Side-chain chemistry of a minibinder against a DUF4279 protein

The site on the DUF4279 domain-containing protein from Bacillota posed a mixed chemical problem. Its strands, loops and helices placed charged side chains among aromatic and aliphatic ones, so a binder had to cover nonpolar surface without burying polar groups unpaired.

Target sequence: MEKPKVKVEFIITGDKLDFNLVNLITDRLKIKPNRYWIKGDTIEGANIRNIDTCWEVCTDYEESYYINDQLTKIISKIKYKKDIINDITETYDLECLFSISTNFRNGQTPAMVLEKDIIEFASDIKAEIYFDLYSYYTLEHLLEEDEFWREFDKS

Starting sequence of the 93-residue helical binder: MSEKEKKEKLADEILELLEEFLDDLPDARELMKRANRKKFFENKPELEEAKREAIAEAKKLSIEAYRSGDMTAEEIKEKFKEIKNRYFEKVFS

Predicted starting complex, target first:
Amino acid sequence: MEKPKVKVEFIITGDKLDFNLVNLITDRLKIKPNRYWIKGDTIEGANIRNIDTCWEVCTDYEESYYINDQLTKIISKIKYKKDIINDITETYDLECLFSISTNFRNGQTPAMVLEKDIIEFASDIKAEIYFDLYSYYTLEHLLEEDEFWREFDKS
Amino acid sequence: MSEKEKKEKLADEILELLEEFLDDLPDARELMKRANRKKFFENKPELEEAKREAIAEAKKLSIEAYRSGDMTAEEIKEKFKEIKNRYFEKVFS
């Protein structure tokens, strides 16, 4: 039985966020972001540019039955920095958010419980919480759906 | 190599490329969220339909490539890449 995978991201973003401000956030929080990108930069593999600028701290995708395992990893990095986060976002008119992404198969989703301390922390920094749930599709599913494909595979 | 063996080898190559295509779709979604997070969440139903369409195109390509035998593995791989790129670009539609 396949386990779900969970990734949690904390993101600071906004129209005024540029490279200088990304550096300011990094320096003030004393946290090196796992990723950042700048509005207008080219996205690898596509002829498209980023629409906005983001500074983010995140986990990798991890096997997990409980999203709070990844949420607490991220929140532990910023737990004592609420005042700095709020000062930055209010001064520069930025937003912050948590993004919770799951990849799962066969209905094997993680438990999705937002405990009181997590809700309070998100509220204190005015962060919205986003969920992206992806049920992925495999070659095995394709082969089972079409008798022609099953014979194709047996070749 | 017999004609039967040539067809079996082609089938194996096509299925390997199709599996790679399907396994790459989660990465395409991560790029969509990076490229335009707001639009990604606003347009979720349309993006799920685009995923279904991309998978259908990949299935059709696989069948046509197998039946014709006219395409090299490299040509088939490029066609799969084109399908994936069109799917990704839907976040900007």

All structures were computed, and each effect came from comparing predicted interfaces rather than from measurement.

The binder mutant F41Y/I55V was predicted to stabilize the complex. In helix 2, Tyr41 kept the phenylalanine's contacts with target Tyr130, Phe131 and Asp132, while the smaller Val55 still met target Tyr137. Binder Lys44 gained a hydrogen bond to the backbone of target Leu133. A hydroxyl may have suited this partly acidic patch, although neither mutation was tested alone. This mutant became the running best.

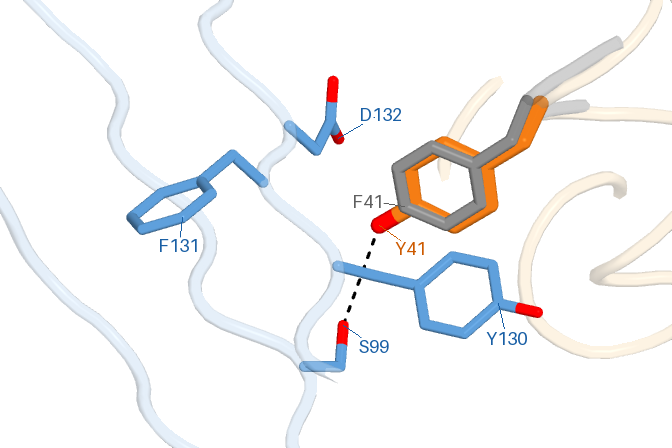
F41Y is shown with the old side chain in gray, the new in orange, and target Ser99, Tyr130, Phe131 and Asp132 in blue. Throughout, dashed lines are the polar contacts of just the one model drawn; the discussion ignores those that don't recur across predictions.

Predicted binding was weaker for K44E/K51R, which was dropped. Binder Arg51 still engaged target Tyr134 and Ser135, though not Tyr137. Glu44 lost the lysine's salt bridge to target Asp132 and its bond to Leu133, suggesting that charge reversal near this acid was costly.

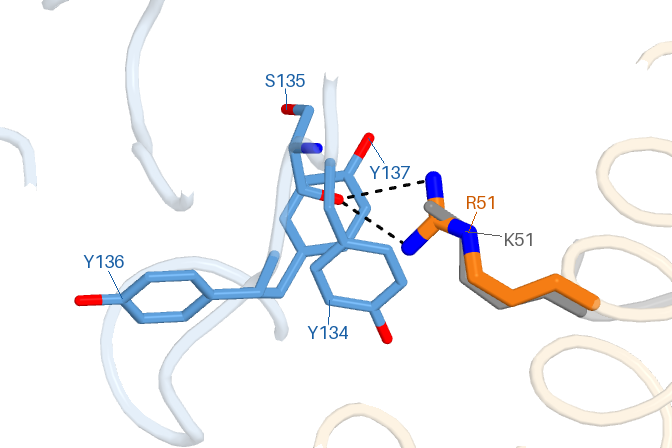
K51R is shown beside target Tyr134, Ser135, Tyr136 and Tyr137.

E19D/R29G had a large negative predicted effect and was discarded. In helix 1, Asp19 still touched target Leu139, but Gly29 gave up the arginine's salt bridge to target Asp132 and most of its contact with Tyr134. Glycine may also have loosened the helix.

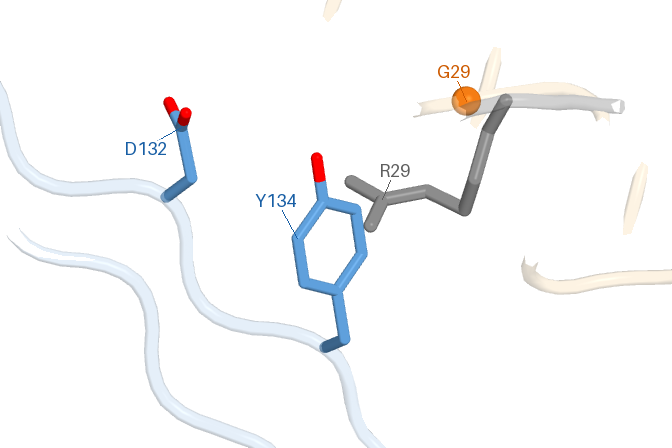
R29G is shown with target Asp132 and Tyr134.

For P26N/R37P, predicted binding was stronger. Binder Asn26 stayed against target Tyr134 and added a hydrogen bond to Tyr136, which proline's side chain could not offer. At the start of helix 2, where proline is generally tolerated, Pro37 exchanged the arginine's contact with target Leu97 for Thr13 and Cys54. The binder shifted: its Glu19 paired with target Arg105, its Leu22 and Asp23 engaged target Tyr136, and its Ala11 and Leu15 left target Phe152. Both mutations joined the running best.

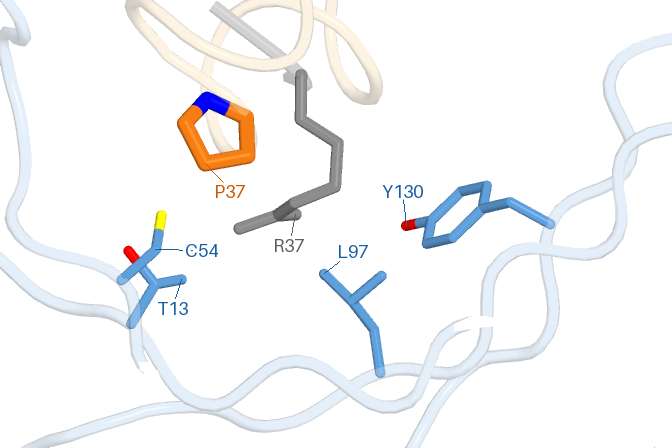
R37P is shown among target Thr13, Cys54, Leu97 and Tyr130.

D23Q/R67K was predicted to destabilize the complex greatly and was not kept. Binder Gln23 lost the aspartate's hydrogen bond to target Tyr136. Late in helix 2, Arg67 had touched target Leu143 and paired with Asp146, whereas Lys67 lay against target Phe148. Preserving the charge did not preserve the salt bridge, and either site could have caused the decline.

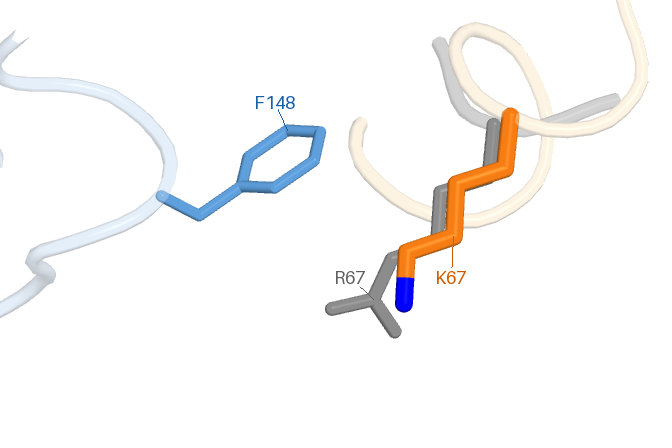
R67K is shown near target Phe148, with the old binder laid onto the new pose.

A11T/E19Q gave much weaker predicted binding and was rejected. Binder Thr11 reached target Phe152, while the neutral Gln19 lost the salt bridge to target Arg105 and settled on Leu139. The binder moved, and its Leu22 and Asp23 left target Tyr136. New nonpolar contacts along helix 1 apparently did not compensate.

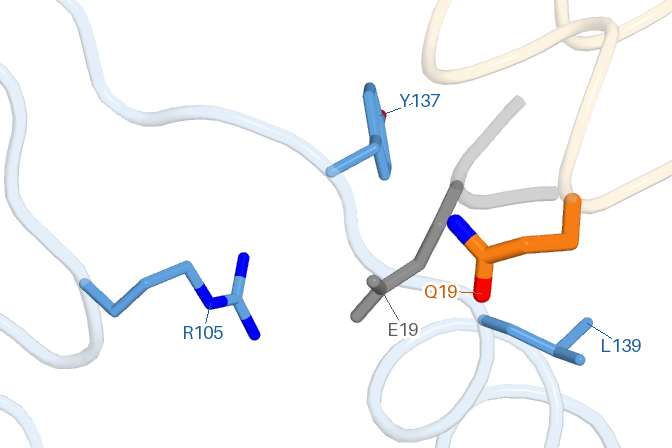
E19Q is shown with target Arg105, Tyr137 and Leu139.

The predicted effect of Y41A/K44L was strongly negative, so the running best stood. Binder Tyr41 had by now been hydrogen-bonded to target Ser99 and Asp132 and had rested on Leu97 and Tyr130; alanine reached only Tyr130. Binder Leu44 lost the lysine's bonds to target Asp132 and the Phe131 backbone. The pose changed, plausibly because helix 2 had lost its polar hold on the strands.

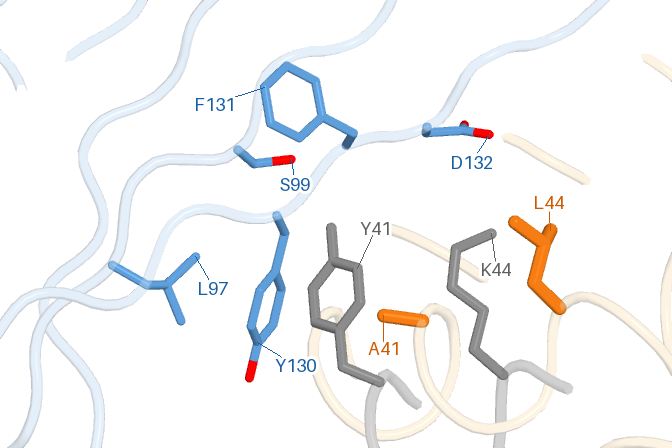
Y41A/K44L is shown against target Leu97, Ser99, Tyr130, Phe131 and Asp132.

E30Q/L31Y sharply weakened predicted binding and was set aside. In helix 1, Glu30 had formed a salt bridge with target Lys7 and a hydrogen bond with Tyr134, both of which Gln30 only grazed. Binder Tyr31 kept the leucine's contact with target Ile43 but not Ala46. The glutamate's bonds may have outweighed its repulsion from target Glu9 and Asp132.

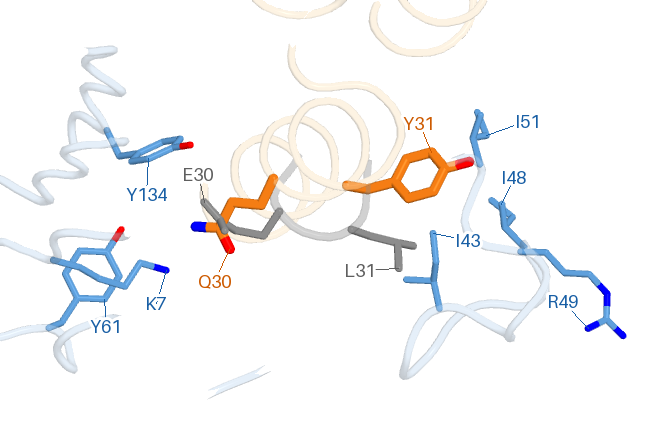
E30Q/L31Y is shown with target residues including Lys7, Ile43, Tyr61 and Tyr134.

L31F/K59E was predicted to destabilize the complex and was not retained. Like tyrosine, binder Phe31 touched target Ile43 but missed Ala46, hinting that rings fitted this loop less well than leucine. In helix 2, Glu59 stayed against target Tyr137 and Leu142 but forfeited the salt bridge to Glu145. Binder Asn26 also lost its bond to target Tyr136.

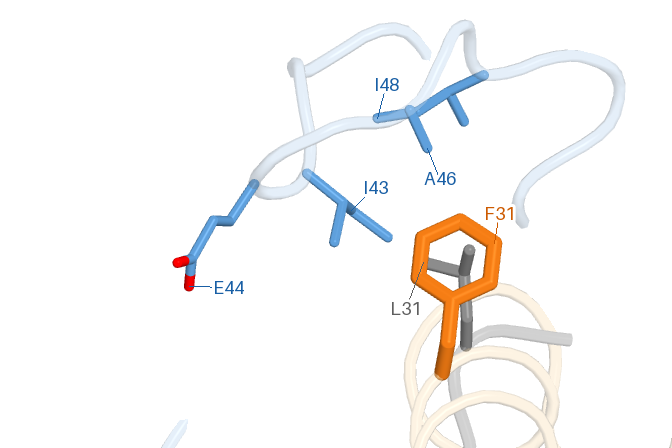
L31F is shown beside target Ile43, Glu44, Ala46 and Ile48.

With A11L/R34T, the predicted effect was negative, and neither mutation was kept. The larger binder Leu11 reached target Trp149 and Phe152. Binder Thr34 traded target Ile43 for Arg35 and added a backbone hydrogen bond to Trp37. The accompanying shift broke contacts with target Arg105 and Tyr136, which probably outweighed these gains.

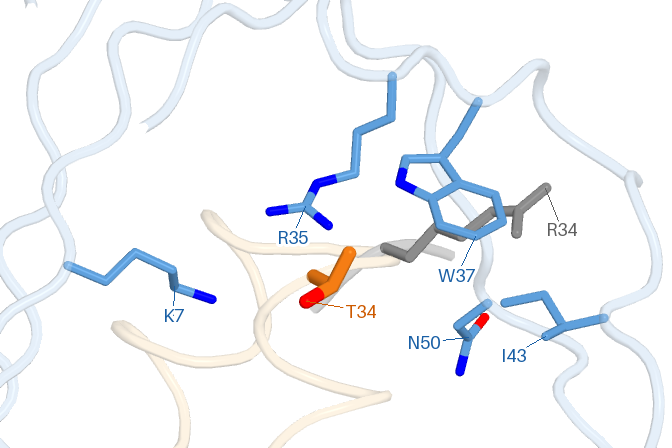
R34T is shown among target Lys7, Arg35, Trp37, Ile43 and Asn50.

The double reversion N26P/Y41F made predicted binding far weaker and was discarded. Both residues still lay against the target, but Pro26 could not hydrogen-bond to target Tyr136, nor Phe41 to target Ser99 and Asp132. The binder shifted and lost its salt bridge to target Arg105, suggesting that one or both polar groups had helped set the pose.

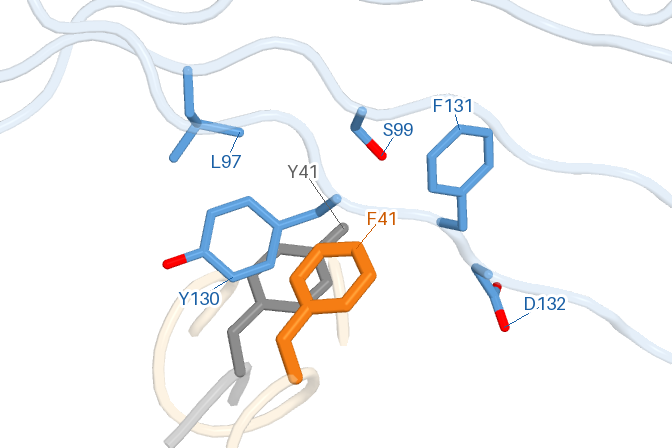
Y41F is shown with target Leu97, Ser99, Tyr130, Phe131 and Asp132.

N26F/E30W was predicted to destabilize the complex severely and was dropped. Binder Phe26 covered target Tyr134 through Tyr136 without the asparagine's hydrogen bond. Binder Trp30 met target Trp37, abandoning the bonds to Lys7 and Tyr134. Aromatic bulk seemed a poor substitute for these polar pairings.

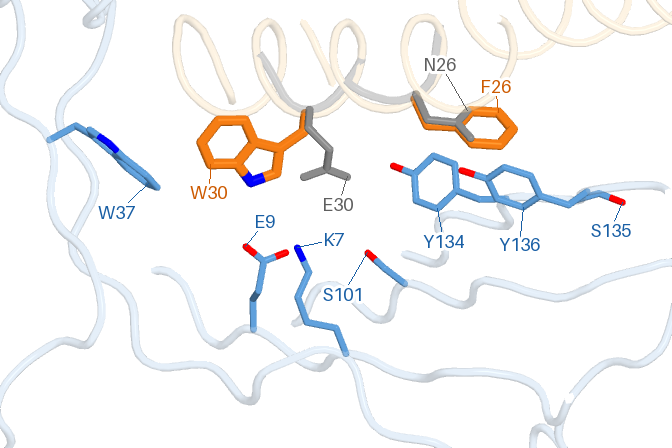
N26F/E30W is shown with target residues including Lys7, Trp37, Tyr134 and Tyr136.

A35I/N36F left predicted binding essentially unchanged and was not adopted. At the end of helix 1, Ile35 added contacts with target Ile43 and Ile48 and kept its backbone hydrogen bond to Ile51. In the binder's adjoining loop, Phe36 touched target Ile51 as asparagine had. The contacts did not explain why the extra packing brought no benefit.

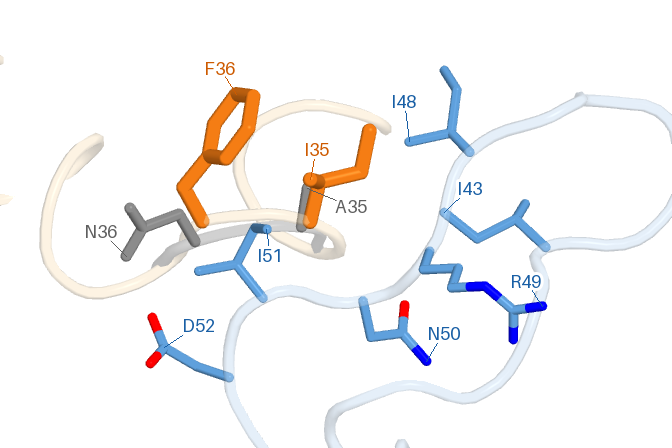
A35I/N36F is shown beside target Ile43 and Ile48 through Asp52.

For L15K/S62I, the predicted effect was large and negative, and the running best was retained. Both binder positions had only skimmed the target. Lys15 now formed a salt bridge with target Asp153, and Ile62 met target Trp149 and Phe152. These partners may have drawn the binder into its altered pose, which sacrificed contacts with target Arg105 and Tyr136.

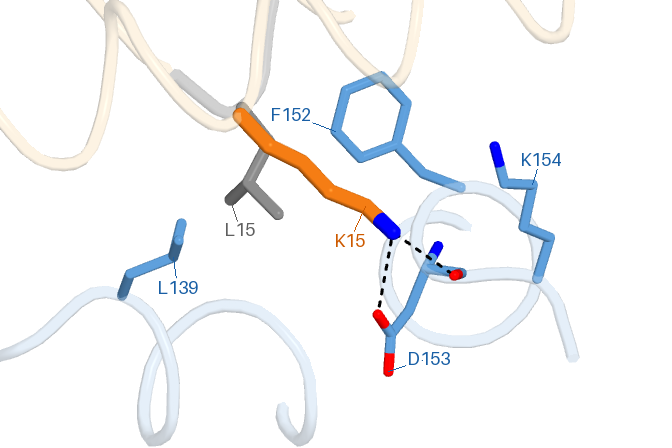
L15K is shown near target Leu139, Phe152, Asp153 and Lys154, with the old binder laid onto the new pose.

L15T/E19D was predicted to stabilize the complex. Where leucine had made only glancing contact, binder Thr15 rested on target Thr138 and hydrogen-bonded to the Leu139 backbone. The shorter Asp19 preserved the salt bridge to target Arg105, and binder Leu18 gained contact with target Tyr137. Smaller polar residues may have let helix 1 fit more closely. The earlier mutant carrying E19D had differed both in pose and in containing Gly29. L15T/E19D became the running best.

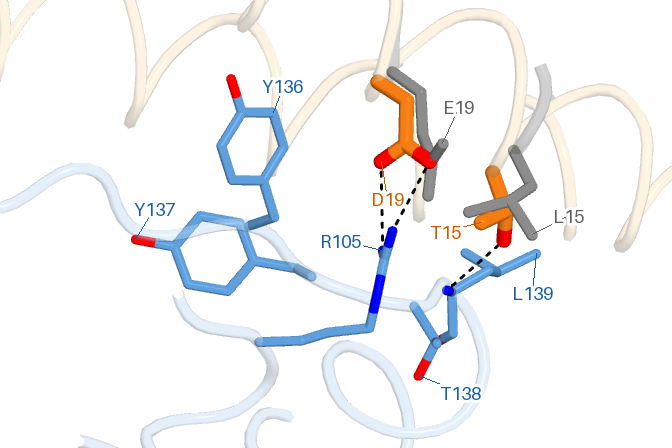
L15T/E19D is shown with target Arg105 and Tyr136 through Leu139.

The best design overall carried L15T/E19D/P26N/R37P/F41Y/I55V. Its interface was modelled with confidence, and its predicted binding was far stronger than that of the starting design.

Final sequence: MSEKEKKEKLADEITELLDEFLDDLNDARELMKRANPKKFYENKPELEEAKREAVAEAKKLSIEAYRSGDMTAEEIKEKFKEIKNRYFEKVFS

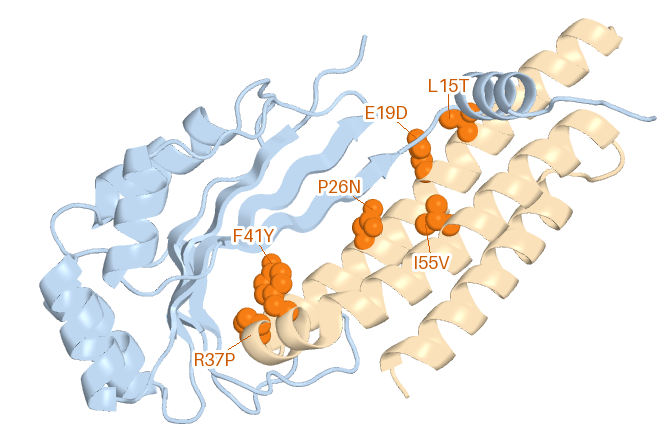
The final complex is shown with the target in pale blue, the binder in pale orange and the side chains that differ from the start as orange spheres.

Although paired mutations left individual contributions uncertain, the predictions favored matched polar groups over added bulk. On binder helix 1, they favored threonine at 15 for the target Leu139 backbone, an acid at 19 for target Arg105, aspartate at 23 and asparagine at 26 for target Tyr136, and glutamate at 30 for target Lys7 and Tyr134. On helix 2, they favored proline at 37 against target Cys54, tyrosine at 41 and lysine at 44 around target Asp132, and arginine at 67 for target Asp146. Binder Leu22, Lys59, Ile63 and Tyr66 supplied packing along target Tyr136 through Leu143. The predictions disfavored mutants that neutralized or reversed paired charges, placed aromatic rings at binder positions 26, 30 or 31, or reached target Trp149 and Phe152 at the expense of Arg105 and Tyr136.